# Mutating a minibinder against a Streptomyces CUB domain-containing protein

The target is a CUB domain-containing protein from Streptomyces.

Target sequence: MTATAAKTTAVKCKGGCGRTLTSAKSIALGYGPTCARKAGITPAPKKPAPTYRMWKERCGWCVQTEDGRGYYGLAYVSALAFADRFERQGLRRAVGLAT

Starting minibinder: SFRAWVEEKAKNPEIRRKGEEAVERYLDKVHSEDDAMDAHDEIEKELKAQGESEEIAEGVAGYASLRLEERLES

In silico complex, binder last:
Amino acid sequence: MTATAAKTTAVKCKGGCGRTLTSAKSIALGYGPTCARKAGITPAPKKPAPTYRMWKERCGWCVQTEDGRGYYGLAYVSALAFADRFERQGLRRAVGLAT
Amino acid sequence: SFRAWVEEKAKNPEIRRKGEEAVERYLDKVHSEDDAMDAHDEIEKELKAQGESEEIAEGVAGYASLRLEERLES
């Protein structure tokens, strides 16, 4: 059980507190916010806002959050509705070409 | 917008009727916005698998998910 699945991974804080990191922000940094501050580790100055992406495949339109929730093969208007819901949740659309 | 699109589709009585049936099926399963999105996806794919037109499948799914989300806020 040492391998990690995307958004269900339990990651230990590197600061030595032994705390399990559960938020995507803490997991990406590798430290809890308190330990990062004490160690003088500055989080990325403009930590990435949580994002989702939307793209077209042969099966239809797809949307996926960076933490791994995805819906695939949607009609365009349905994918737009999901994107709108994600944006109301505070996510921003990634503009990359990543798949 | 999605809400305006749903309102336009809801002028079709078949979409409204099937949408209400779908809402009833999901009332006790949808407790969050994420559940409503899952229901939307399931309804759309189920109807397409049953041979419904894309317009009907998409409209029913959108209608039902919007109604389910509204109940979460009440």

Every structure and binding outcome here comes from calculation, not from experimental measurement.

## Along binder helix 3

The first design carries His40Met and is predicted to bind more weakly than the starting binder. His40, in binder helix 3, hydrogen bonds to the target's Ser78 and packs against Ser78 and Phe82. Methionine keeps some bulk but gives up the ring and its polar nitrogens, which may be the problem. The mutant cannot be placed reliably on the target, so its contacts are unknown. His40 stays.

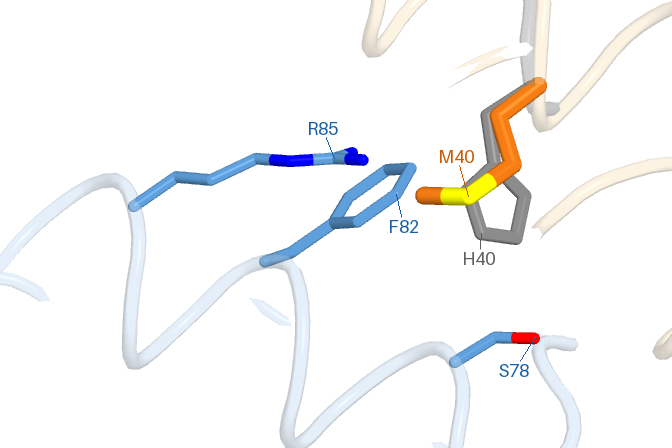
His40Met laid onto the earlier pose by Ser78, Phe82 and Arg85, with the old side chain in gray, the new one in orange and target residues in blue. Here and below, any dashes link polar atoms that lie close in one sampled model; some don't hold up in repeat predictions, and the text doesn't count them.

Asp34Asn, in the same helix, scores above the start. The aspartate packs on the target's Arg69, forms a salt bridge with it and hydrogen bonds to the target's Gln89. The neutral amide keeps the packing and the hydrogen bond without the salt bridge, while binder Ser65 loses its hydrogen bond to the target's Arg85. These losses don't explain a gain, though they suggest position 34 needs no charge. This design becomes the running best.

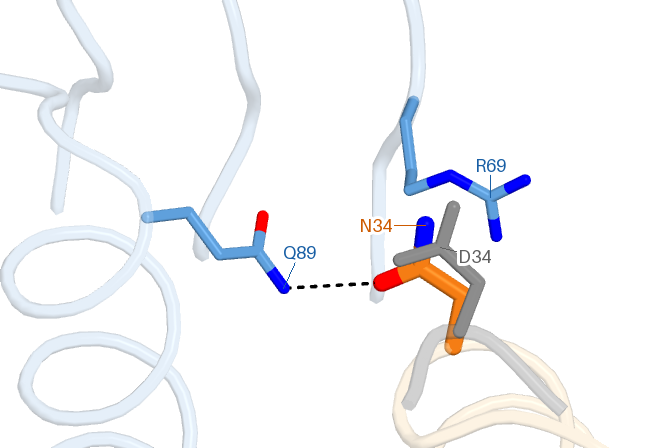
Asp34Asn with the target's Arg69 and Gln89.

Adding Lys48Ala makes predicted affinity much higher. Lys48 only grazes the target's Gly73, and alanine makes no lasting contact. The gains lie elsewhere: binder His40 picks up packing on the target's Ser78 and a hydrogen bond to Arg85, and binder Glu44 bonds to the backbone of the target's Ala75. Binder Phe2 comes off Ser78. Trimming a long, charged side chain may let helix 3 settle better, and Ala48 is carried forward.

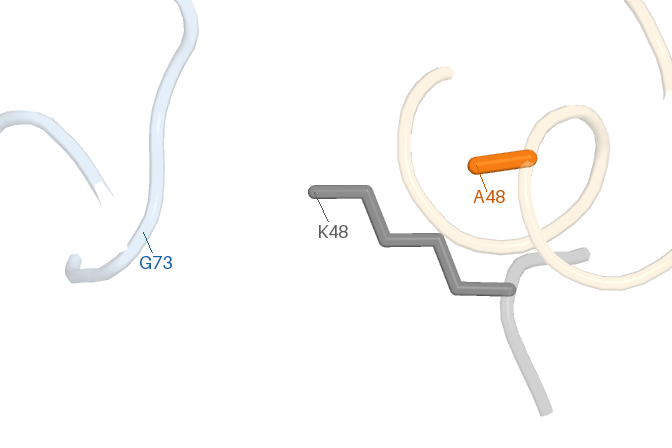
Lys48Ala near the target's Gly73.

## Charged side chains facing the target's helix and strand

Glu33Ala and Glu69His together score far below the running best. Binder Glu33 packs on the target's Arg85, forms a salt bridge with Arg88 and hydrogen bonds to Gln89. Binder Glu69, in helix 4, packs on Arg85 and pairs with both arginines. The double mutant has no dependable bound structure. Stripping both acids from this positive patch is a plausible cause, but the blame can't be divided, and neither mutation is kept.

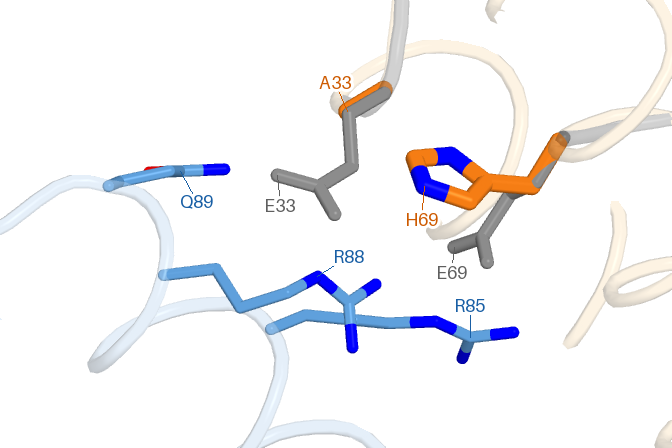
Glu33Ala and Glu69His overlaid on the earlier pose, with the target's Arg85, Arg88 and Gln89.

Lys45Gln is strongly disfavored by the calculation. Lys45, in helix 3, hydrogen bonds to the backbone of the target's Tyr72, whereas the shorter, neutral glutamine finds no stable partner. Binder His40 also loses its hold on the target's Ser78 and its bond to Arg85, while binder Phe2 gains packing on Val77 and Ser78. The cost may reflect a shift of the whole binder more than one missing bond. The lysine remains.

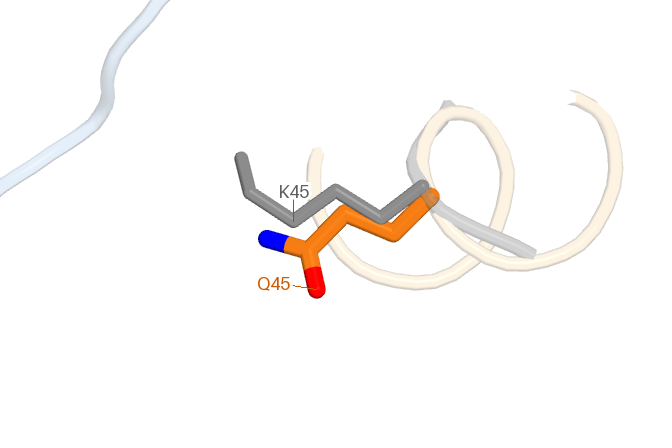
Lys45Gln, with the old binder laid onto the new pose and no target residue close enough to draw.

## Binder positions 2 and 44

With Phe2Val in helix 1, predicted affinity is lower. Both side chains pack on the target's Ala81, and the mutant even adds packing between binder Glu54 and the target's Ala75. The contacts offer no clear explanation, although a small, branched valine may cover this surface less well than a flat ring. The running best keeps Phe2.

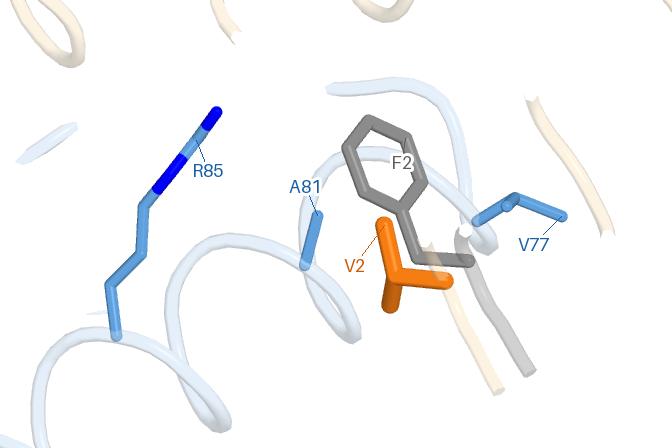
Phe2Val with the target's Val77, Ala81 and Arg85.

The next design combines Phe2Trp with Glu44Val and is predicted to bind more weakly than the running best. Tryptophan spreads beyond Ala81 to the target's Leu80, Asp84 and Arg85, and hydrogen bonds to Asp84. In helix 3, valine gives up Glu44's hydrogen bonds to the target's Ala75 backbone and Ser78, and merely brushes the serine.

Binder Glu58 now bonds to Ser78, but binder His40 stops packing there, binder Lys45 lets go of the target's Tyr72, and binder Arg3 comes close to the like charge of the target's Arg88. Either mutation could be responsible, and both are dropped.

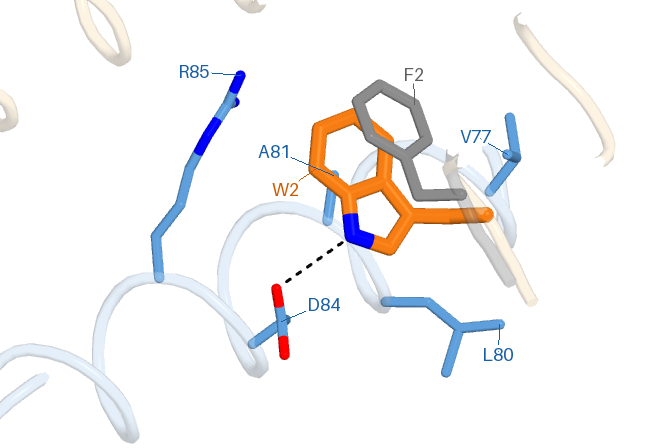
Phe2Trp with the target's Val77, Leu80, Ala81, Asp84 and Arg85.

Glu44Ile alone also scores below the running best. Isoleucine cannot make the glutamate's hydrogen bonds and only skims the target's Leu74 and Ser78. Again binder Glu58 bonds to Ser78, while His40's packing there and Lys45's backbone bond disappear. So does binder Glu33's bond to the target's Gln89. Position 44 seems to need a hydrogen bonding partner for the target's loop and serine, so glutamate is retained.

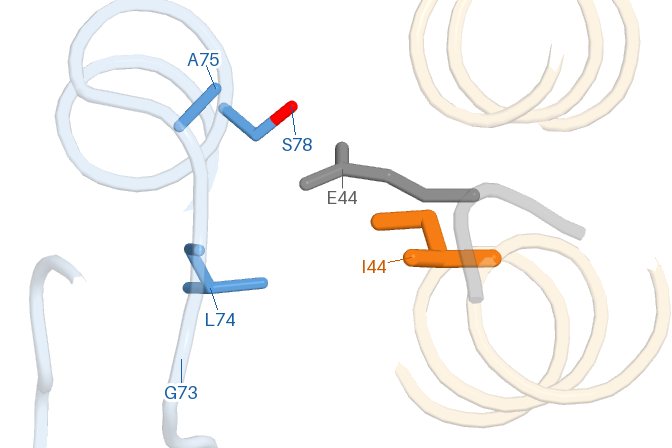
Glu44Ile with the target's Gly73, Leu74, Ala75 and Ser78.

## Around the target's Phe82 and Arg85

Met37Arg paired with Glu69Gln is computed to be highly unfavorable. Binder Met37 packs among the target's Tyr71, Phe82, Arg85 and Phe86, a largely aromatic site that suits a flexible, nonpolar side chain. Arginine would bring a positive charge there, next to Arg85, just as glutamine removes binder Glu69's salt bridges to the target's Arg85 and Arg88. No trustworthy pose emerges to help separate these explanations, and the pair is discarded.

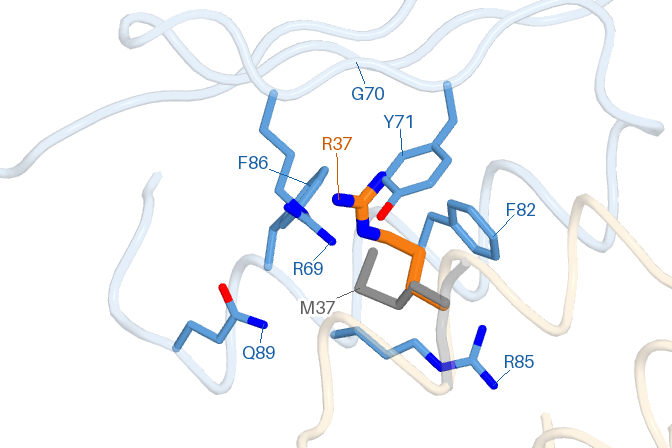
Met37Arg superposed on the earlier pose, with target residues including Tyr71, Phe82, Arg85 and Phe86.

Leu66Ile, in helix 4, leaves predicted affinity about the same. Leucine makes only glancing contact with the target's Arg85, and isoleucine has no persistent contact. Binder Phe2 gains packing on the target's Val77 without evident benefit. A conservative swap at the margin apparently matters little, and the running best stands.

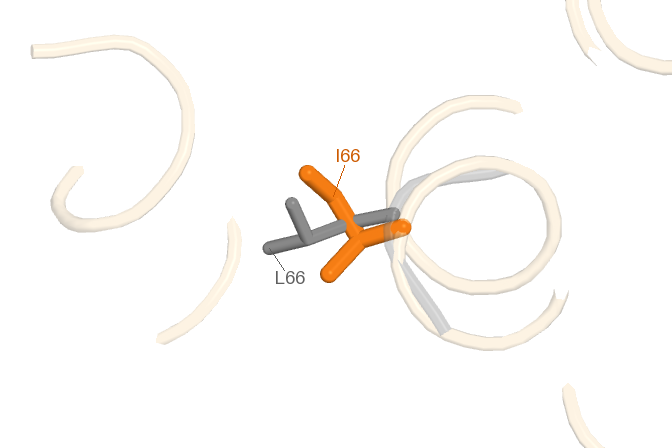
Leu66Ile, with no target residue near enough to be shown.

The design with Glu33Leu and Glu58Ala is predicted to bind more tightly than the running best. Leucine gives up the salt bridge to the target's Arg88 and the hydrogen bond to Gln89, and packs on Arg85 and Gln89. Those long side chains have hydrocarbon stems that a leucine can lie against. In helix 4, Glu58's packing on the target's Ala75 gives way to alanine's light contact with Ala75, Val77 and Ser78.

Binder Phe2 also gains packing on Val77, and binder Glu54 on Ala75. Neither mutation can be credited alone, but the acid at 33 is dispensable in this combination. Both go into the new running best.

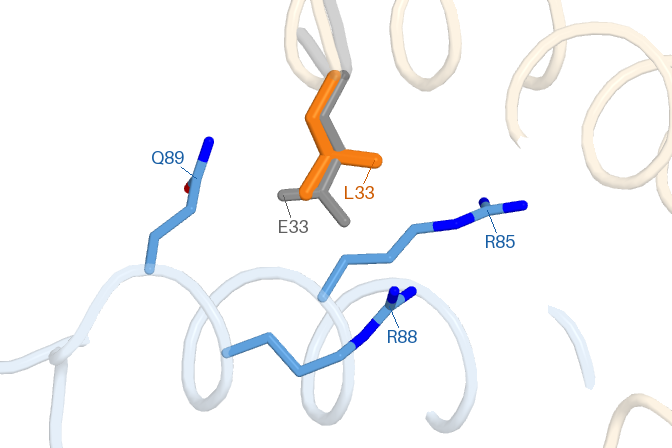
Glu33Leu with the target's Arg85, Arg88 and Gln89.

His40Asp scores far below that design. By now binder His40 hydrogen bonds to the target's Ser78 and Arg85 and packs on Ser78 and Phe82. An acid near Arg85 might look attractive, but aspartate is short and has no ring to set against Phe82, and the calculation finds no convincing binding mode. Taken with the methionine result, this suggests the site needs packing and hydrogen bonding together. Histidine stays.

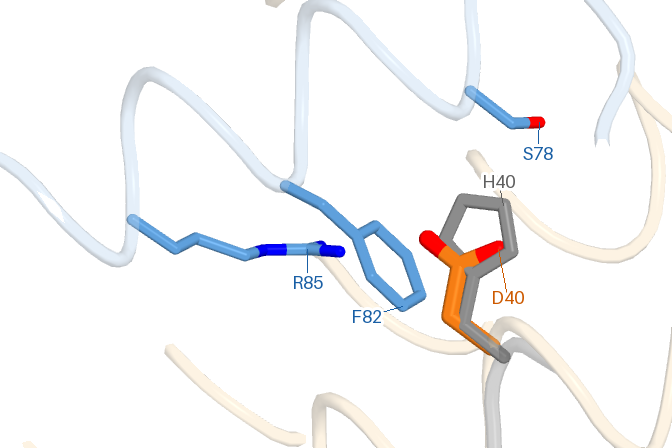
His40Asp placed on the earlier pose, with the target's Ser78, Phe82 and Arg85.

Leu33Met is neither favored nor disfavored by the calculation. Methionine packs on the target's Arg85 and Gln89 just as leucine does, so this spot appears to accept either nonpolar shape. The running best keeps its leucine.

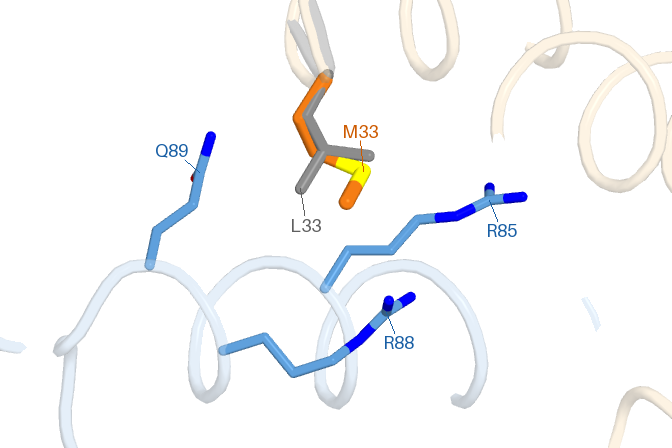
Leu33Met with the target's Arg85, Arg88 and Gln89.

## The target's Tyr71 strand and binder helix 4

Predicted affinity is much lower with Asp41Leu and Glu44Leu, both in helix 3. Leu41 packs on the target's Tyr71, as the aspartate does. Leu44 loses the hydrogen bonds to the target's Ala75 and Ser78 and sits loosely by Leu74 and Ser78. Binder His40 also releases Ser78, and binder Lys45 releases the target's Tyr72. This resembles the other nonpolar replacements at 44, though Leu41 may add to the cost. Neither is adopted.

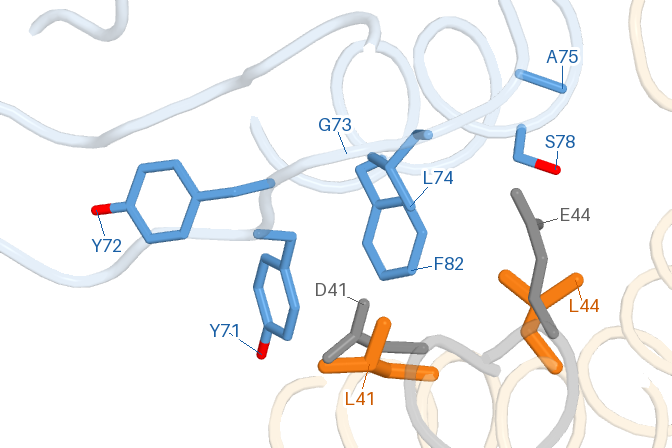
Asp41Leu and Glu44Leu with target residues including Tyr71, Ala75, Ser78 and Phe82.

Glu54Arg with Ser65Thr, both in helix 4, scores about level with the running best. Arginine trades the glutamate's packing on the target's Ala75 for hydrogen bonds to the backbone of Gly73 and Leu74. Ser65 bonds to the target's Arg85 again in the running best, and threonine's hydroxyl does the same. New hydrogen bonds need not bring a net gain, perhaps because they replace bonds to water. The pair is not carried forward.

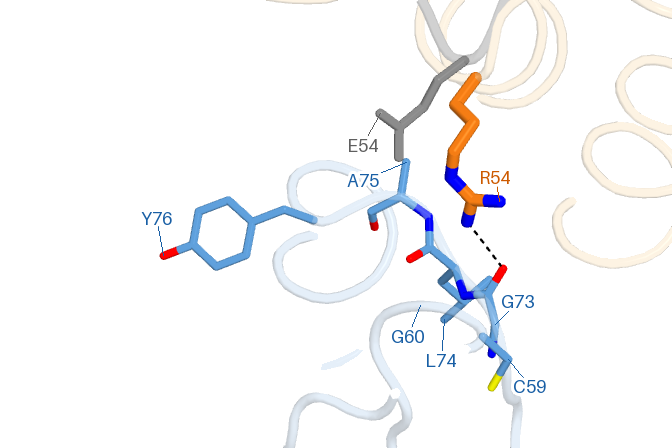
Glu54Arg with target residues including Gly73, Leu74, Ala75 and Tyr76.

Combining Asp41Ala and Glu69Asp gives a design predicted to bind more weakly. Ala41 still packs on the target's Tyr71 and also contacts Phe82. Binder Asp69 keeps the salt bridge to the target's Arg85 but loses the one to Arg88, plausibly because it is a methylene shorter than glutamate. The running best is unchanged.

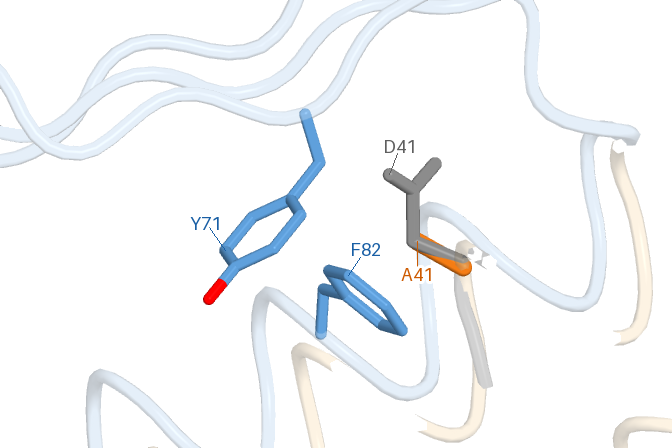
Asp41Ala with the target's Tyr71 and Phe82, the old binder laid onto the new pose.

Asp41Ala by itself makes little difference to predicted affinity and is not kept. Alanine preserves the packing on the target's Tyr71, so the acid seems unnecessary, which points to Glu69Asp as the likely liability in the previous design. Binder Lys45 loses its bond to the target's Tyr72 here at no apparent cost, so that bond alone probably doesn't explain the Lys45Gln result.

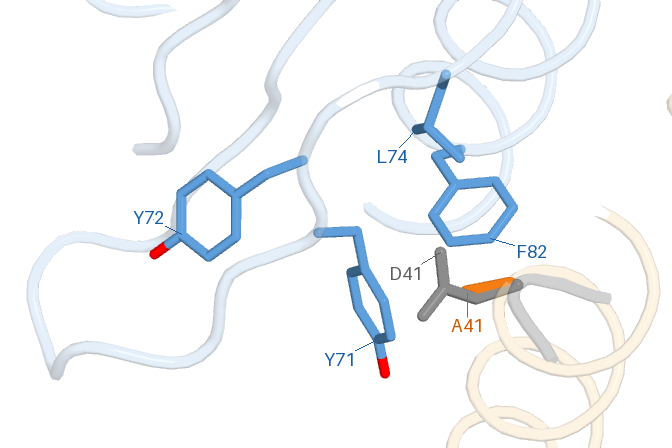
Asp41Ala with the target's Tyr71, Tyr72, Leu74 and Phe82.

## The whole interface

The best design overall carries Glu33Leu, Asp34Asn, Lys48Ala and Glu58Ala. It is predicted to bind far more tightly than the start, and its interface is modelled with confidence.

Final sequence: SFRAWVEEKAKNPEIRRKGEEAVERYLDKVHSLNDAMDAHDEIEKELAAQGESEEIAAGVAGYASLRLEERLES

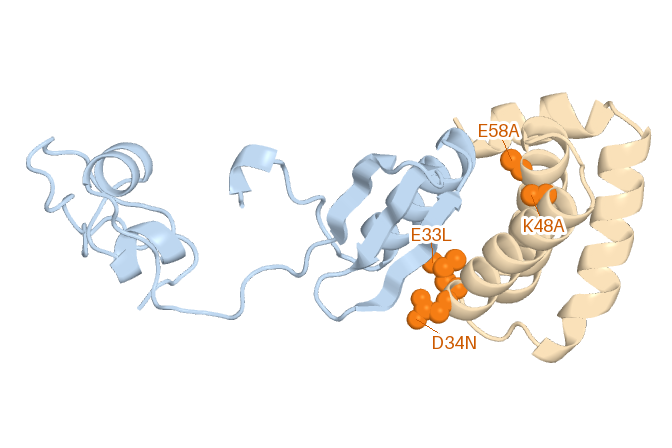
The final complex, with the target in pale blue, the binder in pale orange and side chains that differ from the start as orange spheres.

The predictions favor an interface built on binder helix 3. Nonpolar Met37 sits among the target's Tyr71, Phe82 and Phe86, with binder Asp38 bonding to the target's Tyr71 and Arg69. His40 supplies a polar ring for the target's Ser78, Phe82 and Arg85, while Glu44 hydrogen bonds to its Ala75 backbone and Ser78. Lysine is preferred to glutamine at binder position 45. On the flanks, the calculations favor Phe2 over valine against the target's Val77 and Ala81, and a binder Glu69 long enough to reach both Arg85 and Arg88.

Elsewhere, less charge is often favored: asparagine at binder position 34, alanine at 48, and leucine or methionine at 33 alongside alanine at 58. Position 41 tolerates alanine. The predictions argue against methionine or aspartate at 40 and nonpolar side chains at 44. Arginine at 37 and shorter or neutral residues at 69 also look risky, though those were tested only in combinations.